User: The target is a JAB domain-containing protein from Synechococcales, and the binder is a nanobody.
Target sequence: MIAPSKLLLRCGCLTILERTLLASWPEEGCALLIGSQGEGSSLRLDHVWPGCNRWGRQPDLQPWGAGETPGRDCNFLLDPREQLAAQRWSRQHQQWIIGVAHSHPHSPPVPSAADRCRGVPHQLMLILSAQQGLRAWWLEEDRQVRPVPIDVD
Starting nanobody: QVQLVESGGGLVQAGGSLRLSCAASGRTDSLKAVGWFRQAQGKEREFVATIILIVGVTYYTNSVKGRFTISRDDATNTVYLQMNSLKPEDTAIYYCAARGIRSVGPASRPEYYDYWGQGTQVTVSS

This is the structural model for those sequences.
Amino acid sequence: MIAPSKLLLRCGCLTILERTLLASWPEEGCALLIGSQGEGSSLRLDHVWPGCNRWGRQPDLQPWGAGETPGRDCNFLLDPREQLAAQRWSRQHQQWIIGVAHSHPHSPPVPSAADRCRGVPHQLMLILSAQQGLRAWWLEEDRQVRPVPIDVD
Amino acid sequence: QVQLVESGGGLVQAGGSLRLSCAASGRTDSLKAVGWFRQAQGKEREFVATIILIVGVTYYTNSVKGRFTISRDDATNTVYLQMNSLKPEDTAIYYCAARGIRSVGPASRPEYYDYWGQGTQVTVSS
């Protein structure tokens, strides 16, 4: 799967995404992104699926990268039950999980080493910084990231 | 449409305080953030402070941290900038600005604010 040329999102979806990601402030929030093929090589965000939780008793995740601390505000886990539910729902609606979004309460909207390690190749990674805005990234097979422009309608 | 009206500017001696107000009217339920920018004579407009309305989180430029406080009163759709320990370098025209729901860029950049007031002069004498 090739990196999309852009991500299309409507103002209503953007509002829902931001509210979902900031609901856990000052802890990281997250959500699954359900979308569809847009025109050309673009992707469209159709639905924000709140699927993140902070499983404090899950196995300790070793932090990678010096700038991303292992505190509670820097860690999140996707609930596998929500991921499975979102996959089933999206198939019923001719859509699929196009990526994951999360918030950075204290850092720029740039993927950390831990984010790249936990991510799924060939999916979007949307990161919201309340101060610095929303950025979209595409995770390549080698876990390098490239920016994806966001077009808000 | 949103209109922003600033008030509370004026002349004050160094070390003094002022409180700026920004009254918002119109479709204010479409706003994500309200902030303050300032422009000194001969300089570019610079970020001062912002408040993210949905969560109440505040951000400040470094030169005003600990001296300025941004706050809001949702009942009156008013945002305040309390400016304490004022210095001559705080002299500027202060602008209230608001971000609509379409903005995805940094809160510190004026191009990501959709609505602007006309400004209020703050002058700090030595």
Every structure and every binding outcome discussed here is computed, judged from modelled complexes and how favorable their interfaces look, not measured.

User: Start with K32->D, numbering straight along the chain. K32 is in CDR1, and its positive side chain packs against the target's helix residue E18 and forms a salt bridge with it. Is it correct to say that this variant outperforms the parent in binding the target?

Model: Incorrect; it is predicted to underperform, so the starting design remains the parent. The model no longer places residue 32 reliably against the target. The likely reason is charge: D32 is negative, as is the target's E18, so an attraction becomes a repulsion.

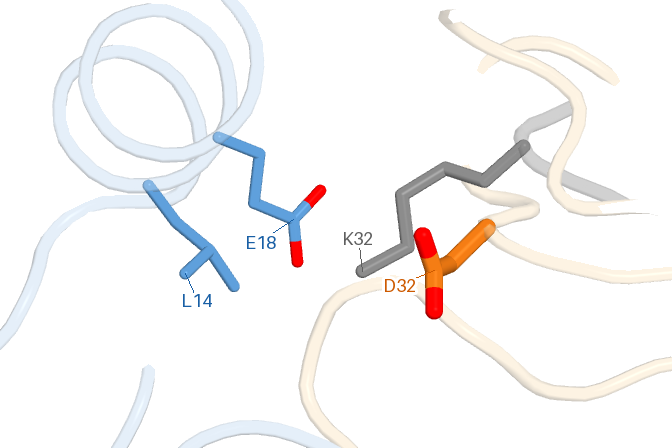
K32->D near the target's L14 and E18, with the old side chain gray, the new one orange and the target's residues blue. Here and below, any dashes link polar atoms that lie close in one sampled model; the text goes by what most predictions agree on, which may be fewer bonds.

User: Now two swaps in CDR3, R102->L and P106->Q. R102 packs on the target's C11 and V152, and its side chain hydrogen-bonds to the backbone of V152. P106 packs on the target's Q132. Does the pair leave binding intact?

Model: No, the pair is predicted to impair binding, and the parent stays. Neither new residue settles into a dependable position. L102 cannot make the hydrogen bond that R102 made, which probably hurts, but the two swaps came together, so the loss can't be assigned to either one.

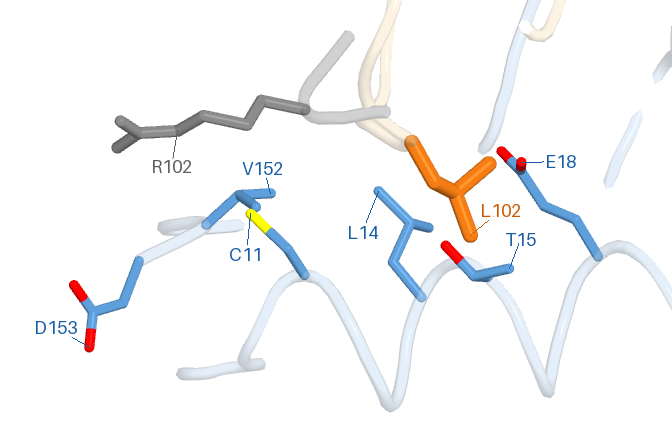
R102->L laid onto the earlier design's pose, near the target's C11, L14, T15, E18, V152 and D153.

User: Another pair: Y59->I in CDR2 and A107->F in CDR3. Y59 packs on the target's loop residues A130 and Q131, while the backbone of A107 hydrogen-bonds with the backbone of Q131. Would you keep this variant or drop it?

Model: Drop it; predicted binding suffers. The model gives no trustworthy placement for I59 or F107. I59 lacks the aromatic ring and hydroxyl of Y59, and F107 is far bulkier than alanine. Either change could be to blame, and this variant doesn't separate them.

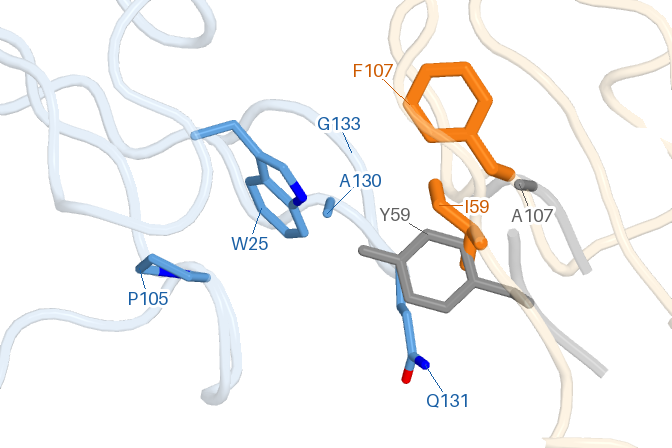
Y59->I and A107->F near the target's W25, P105, A130, Q131 and G133.

User: On the same parent, V55->M. V55 is in CDR2 and packs on L22, a nonpolar residue on the target's helix. Will the target be bound less tightly?

Model: Yes, less tightly, according to the prediction. M55 is not placed with any confidence. Both side chains are nonpolar, so loss of greasy character doesn't explain it; methionine's extra length and flexibility may suit this spot poorly, though the contacts don't settle the matter.

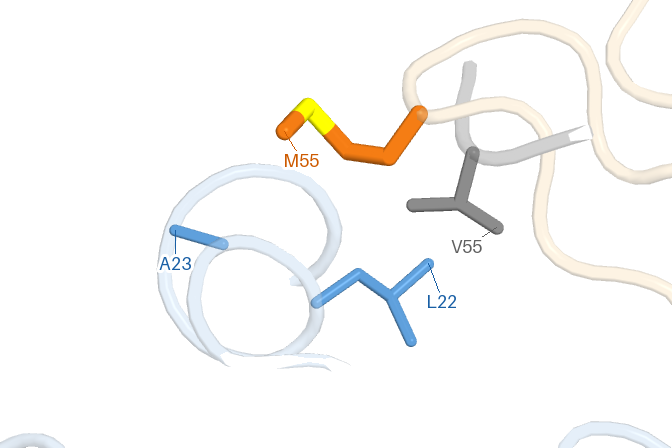
V55->M near the target's L22 and A23.

User: Still from the starting design, take V57->I in CDR2 with V104->I in CDR3. V57 packs on the target's W25. V104 packs on L14 and shares a backbone-to-backbone hydrogen bond with L134. Is it correct to say that this variant outperforms the parent?

Model: Correct; it is predicted to outperform it by a wide margin, and it becomes the new parent. I57 still packs on W25. I104 keeps the contact with L14 and the hydrogen bond with L134, and now also reaches I150 and V152 on the target's strands. Elsewhere, the binder's I52 picks up A130. The larger nonpolar side chains probably bury more surface, but how much each swap contributes is unknown.

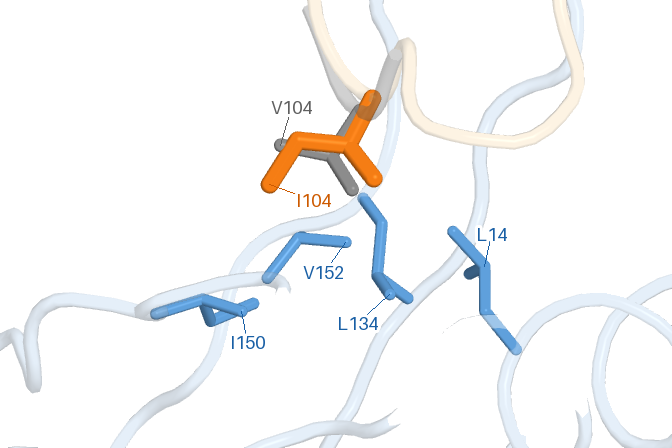
V104->I near the target's L14, L134, I150 and V152.

User: From this new parent, A107->S. A107 hydrogen-bonds through its backbone with the backbone of the target's Q131, and its small side chain also packs on Q131. Does the swap leave binding intact?

Model: Yes, essentially untouched in the prediction, so the parent doesn't change. S107 keeps the backbone pairing and adds a side-chain hydrogen bond to the backbone of Q131. In exchange, the packing on Q131 goes, as does I52's contact with A130. The gain and the losses plausibly cancel.

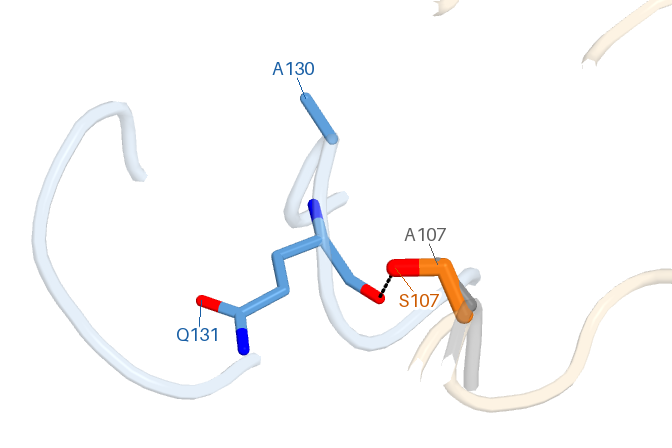
A107->S near the target's A130 and Q131.

User: One residue along in CDR3, S108->A. S108 comes only marginally close to the target's Q131. Would you keep this variant or drop it?

Model: Either way; predicted binding doesn't shift, and the parent is retained. A108 has the same faint contact with Q131. Losing a hydroxyl probably matters little where the side chain has so little to do with the target.

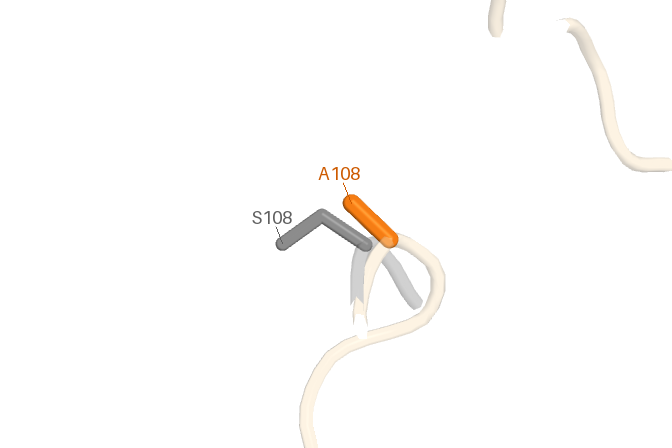
S108->A, with no target residue close enough to be drawn.

User: Now R102->F alone. In the current parent, R102 packs on the target's C11 and V152, and its side chain hydrogen-bonds to the backbone of D153. Will the target be bound less tightly?

Model: Yes, much less tightly, by the prediction, and the parent holds. F102 has no reliable position at the interface. Phenylalanine is large and nonpolar but can't replace arginine's hydrogen bond or its positive charge, which probably accounts for the drop. Here position 102 is tested by itself.

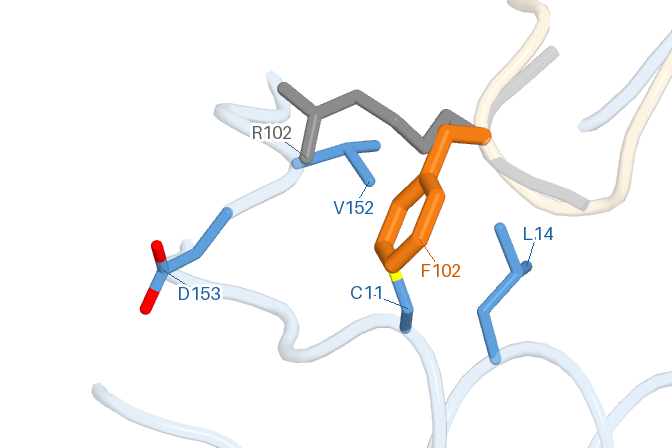
R102->F laid onto the earlier design's pose, near the target's C11, L14, V152 and D153.

User: What about R102->H together with I104->L? R102 has the contacts just described, and I104 packs on L14, I150 and V152 while its backbone pairs with that of L134. Is it correct to say that this variant outperforms the parent?

Model: Incorrect; it is predicted to underperform badly. Yet much of the interface survives: H102 still packs on C11 and V152, and L104 keeps all of I104's contacts and adds packing on L134. What disappears is the side-chain hydrogen bond to D153's backbone, along with A107's packing on Q131. The lost hydrogen bond is a reasonable suspect, but with two swaps made at once it isn't proven.

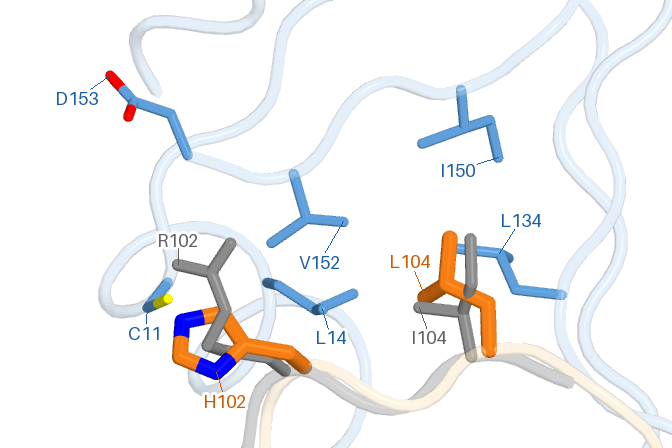
R102->H and I104->L near the target's C11, L14, L134, I150, V152 and D153.

User: Then I104->D by itself, on the same parent, where I104 sits among L14, I150 and V152. Does it leave binding intact?

Model: No, it is predicted to impair binding severely. The model can't place D104 with confidence. The neighboring target side chains are all nonpolar, and a charged aspartate is likely to be costly among them. The parent stays as it is.

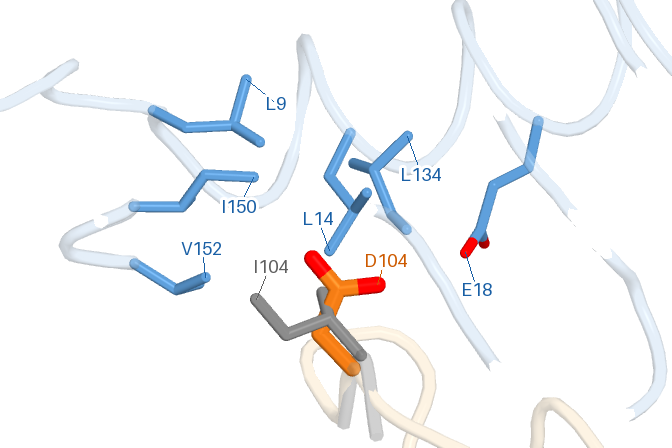
I104->D laid onto the earlier design's pose, near the target's L9, L14, E18, L134, I150 and V152.

User: Back to position 107 with A107->G, which removes the side chain that packs on Q131. Keep this variant or drop it?

Model: Either way; predicted binding doesn't shift, and the parent remains. G107 keeps the backbone hydrogen bond with Q131 and loses only the packing. Alanine's single methyl group is probably too small to contribute much.

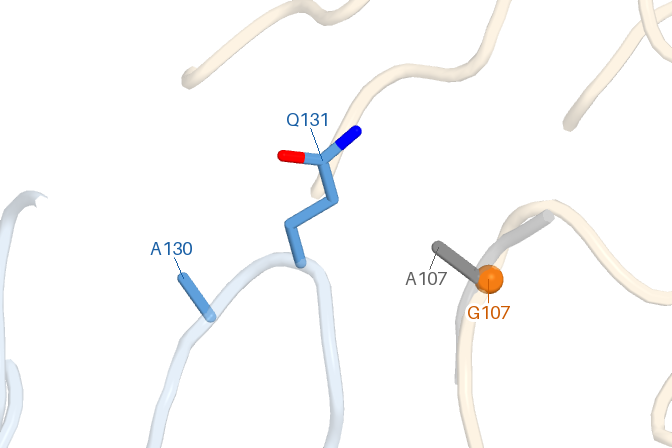
A107->G near the target's A130 and Q131.

User: Another CDR3 pair, I104->F with P106->L. I104 packs on L14, I150 and V152 and pairs with L134 through its backbone; P106 packs on Q132. Will the target be bound less tightly?

Model: Yes, far less tightly, in the prediction, so the parent is unchanged. Neither F104 nor L106 is placed dependably. Both are nonpolar, so polarity isn't the problem; F104's bulky ring may not fit where isoleucine did, but L106 could share the blame.

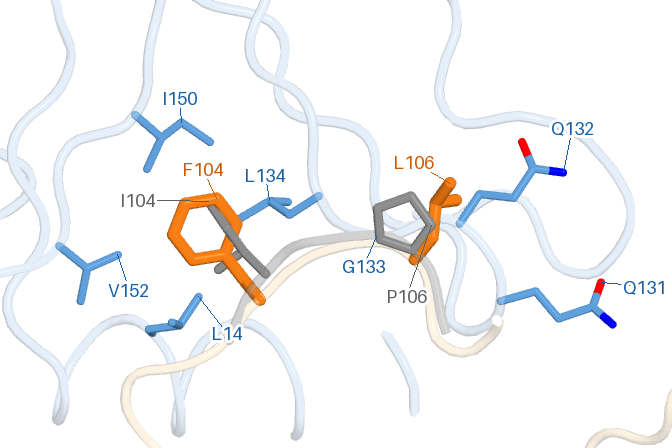
I104->F and P106->L near the target's L14, Q131, Q132, G133, L134, I150 and V152.

User: In CDR2, I52->W. I52 packs on the target's A130. Is it correct to say that this variant outperforms the parent?

Model: Correct; it is predicted to outperform it, and it becomes the new parent. W52 keeps A130 and extends to E18 and L22 on the target's helix, and its side chain hydrogen-bonds to the backbone of A130. Tryptophan's large aromatic surface, with a polar group on the ring, probably explains the gain.

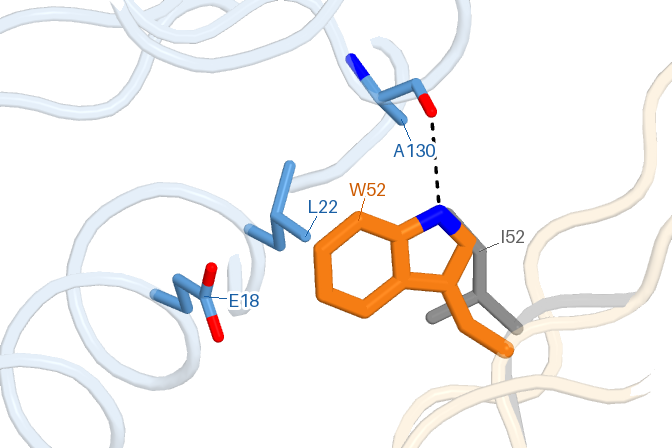
I52->W near the target's E18, L22 and A130.

User: From that parent, W52->D, giving up the contacts with E18, L22 and A130. Does it leave binding intact?

Model: No, it is predicted to impair binding, and W52 stays. D52 holds no lasting contact with the target, and nearby I57 trades its packing on L22 for A130. Aspartate is small and offers no aromatic surface, and its negative charge is a poor match for a site that includes E18.

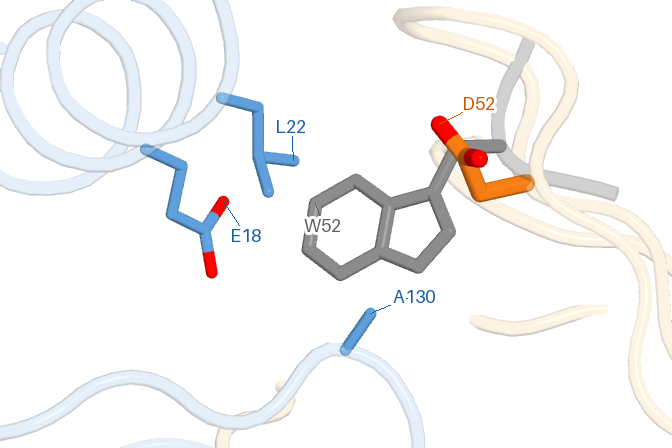
W52->D near the target's E18, L22 and A130.

User: Position 107 again, with A107->V on the parent carrying W52. A107 pairs with Q131 through its backbone and packs lightly on it. Keep this variant or drop it?

Model: Keep it; binding is predicted to improve, and this is the new parent. V107 retains both the backbone hydrogen bond and the packing on Q131, while I57 gains a contact with A130. Valine's larger nonpolar side chain probably covers more of the target than alanine's methyl.

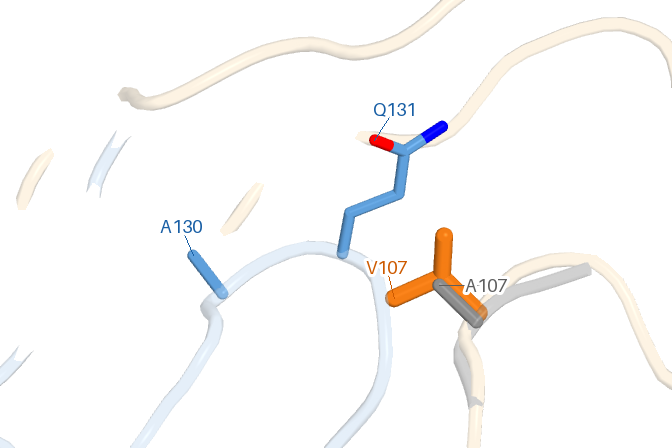
A107->V near the target's A130 and Q131.

User: Two acidic swaps in CDR3, I101->D and I104->E. I101 packs on the target's C11, and I104 packs on L14, I150 and V152 as before. Will the target be bound less tightly?

Model: Yes, much less tightly, by the prediction, and the parent is kept. Neither acid finds a credible position. Charge among nonpolar neighbors is again the likely trouble, in line with I104->D, which did similar harm alone. What I101->D adds can't be told.

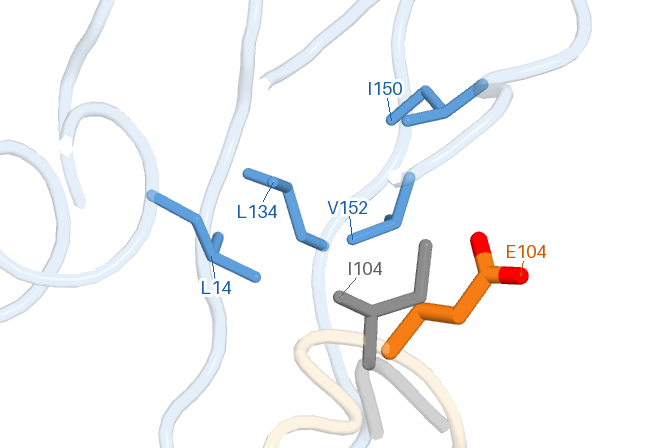
I104->E laid onto the earlier design's pose, near the target's L14, L134, I150 and V152.

User: And S103->T, also in CDR3, where S103 sits at the margin, only just within reach of the target's E18? Is it correct to say that this variant outperforms the parent?

Model: Incorrect; predicted performance is on par, so the parent stands. T103 is equally peripheral to E18, and one added methyl group there probably has little to act on.

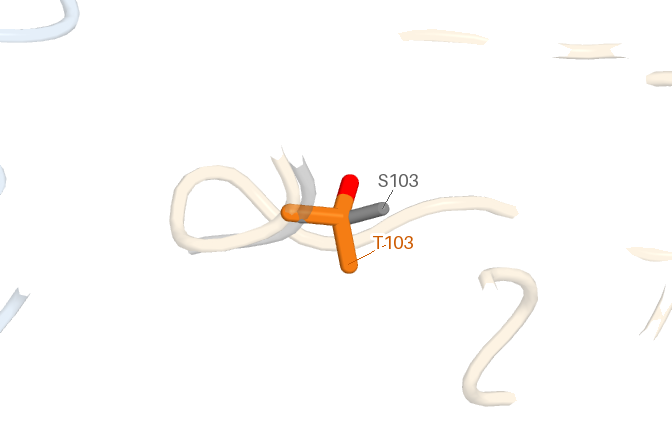
S103->T, with no target residue close enough to be drawn.

User: Which design is the best overall, then?

Model: The parent carrying I52->W, V57->I, V104->I and A107->V, which is predicted to bind far better than the starting design: QVQLVESGGGLVQAGGSLRLSCAASGRTDSLKAVGWFRQAQGKEREFVATIWLIVGITYYTNSVKGRFTISRDDATNTVYLQMNSLKPEDTAIYYCAARGIRSIGPVSRPEYYDYWGQGTQVTVSS

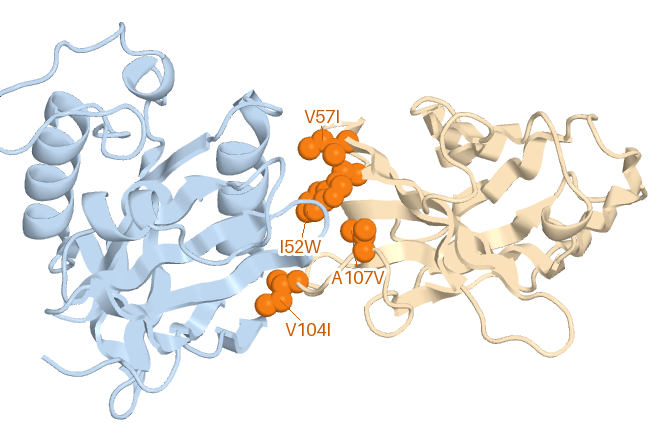
The whole complex, target pale blue and binder pale orange, with the side chains that differ from the start (W52, I57, I104 and V107) as orange spheres.

User: So what does this target want from a binder?

Model: The predictions favor a nonpolar core with a few well-placed polar contacts around it. At the center is position 104, facing L14, I150 and V152: isoleucine is the best residue found there, and acids should be avoided. Leucine and phenylalanine appeared only in losing pairs, so the case against them is weaker.

Beside it, position 102 favors arginine, which packs on C11 and V152 and hydrogen-bonds to the backbone of the target's end strand; phenylalanine alone was a poor substitute. At 107, the backbone pairing with Q131 persists with glycine, alanine, serine or valine, and valine is favored.

In CDR2, position 52 favors a broad aromatic residue, tryptophan, across E18, L22 and A130, and not aspartate. Position 55 favors compact valine over methionine against L22. Isoleucine at 57 suits L22, W25 and A130, though its benefit over valine was never separated from that of I104. In CDR1, position 32 wants a positive charge to meet E18, not a negative one.

Y59, I101 and P106 also touch the target, but they were changed only alongside other residues, so keeping them is the cautious choice. Positions 103 and 108 lie at the margin, and the small swaps tried there made no predicted difference.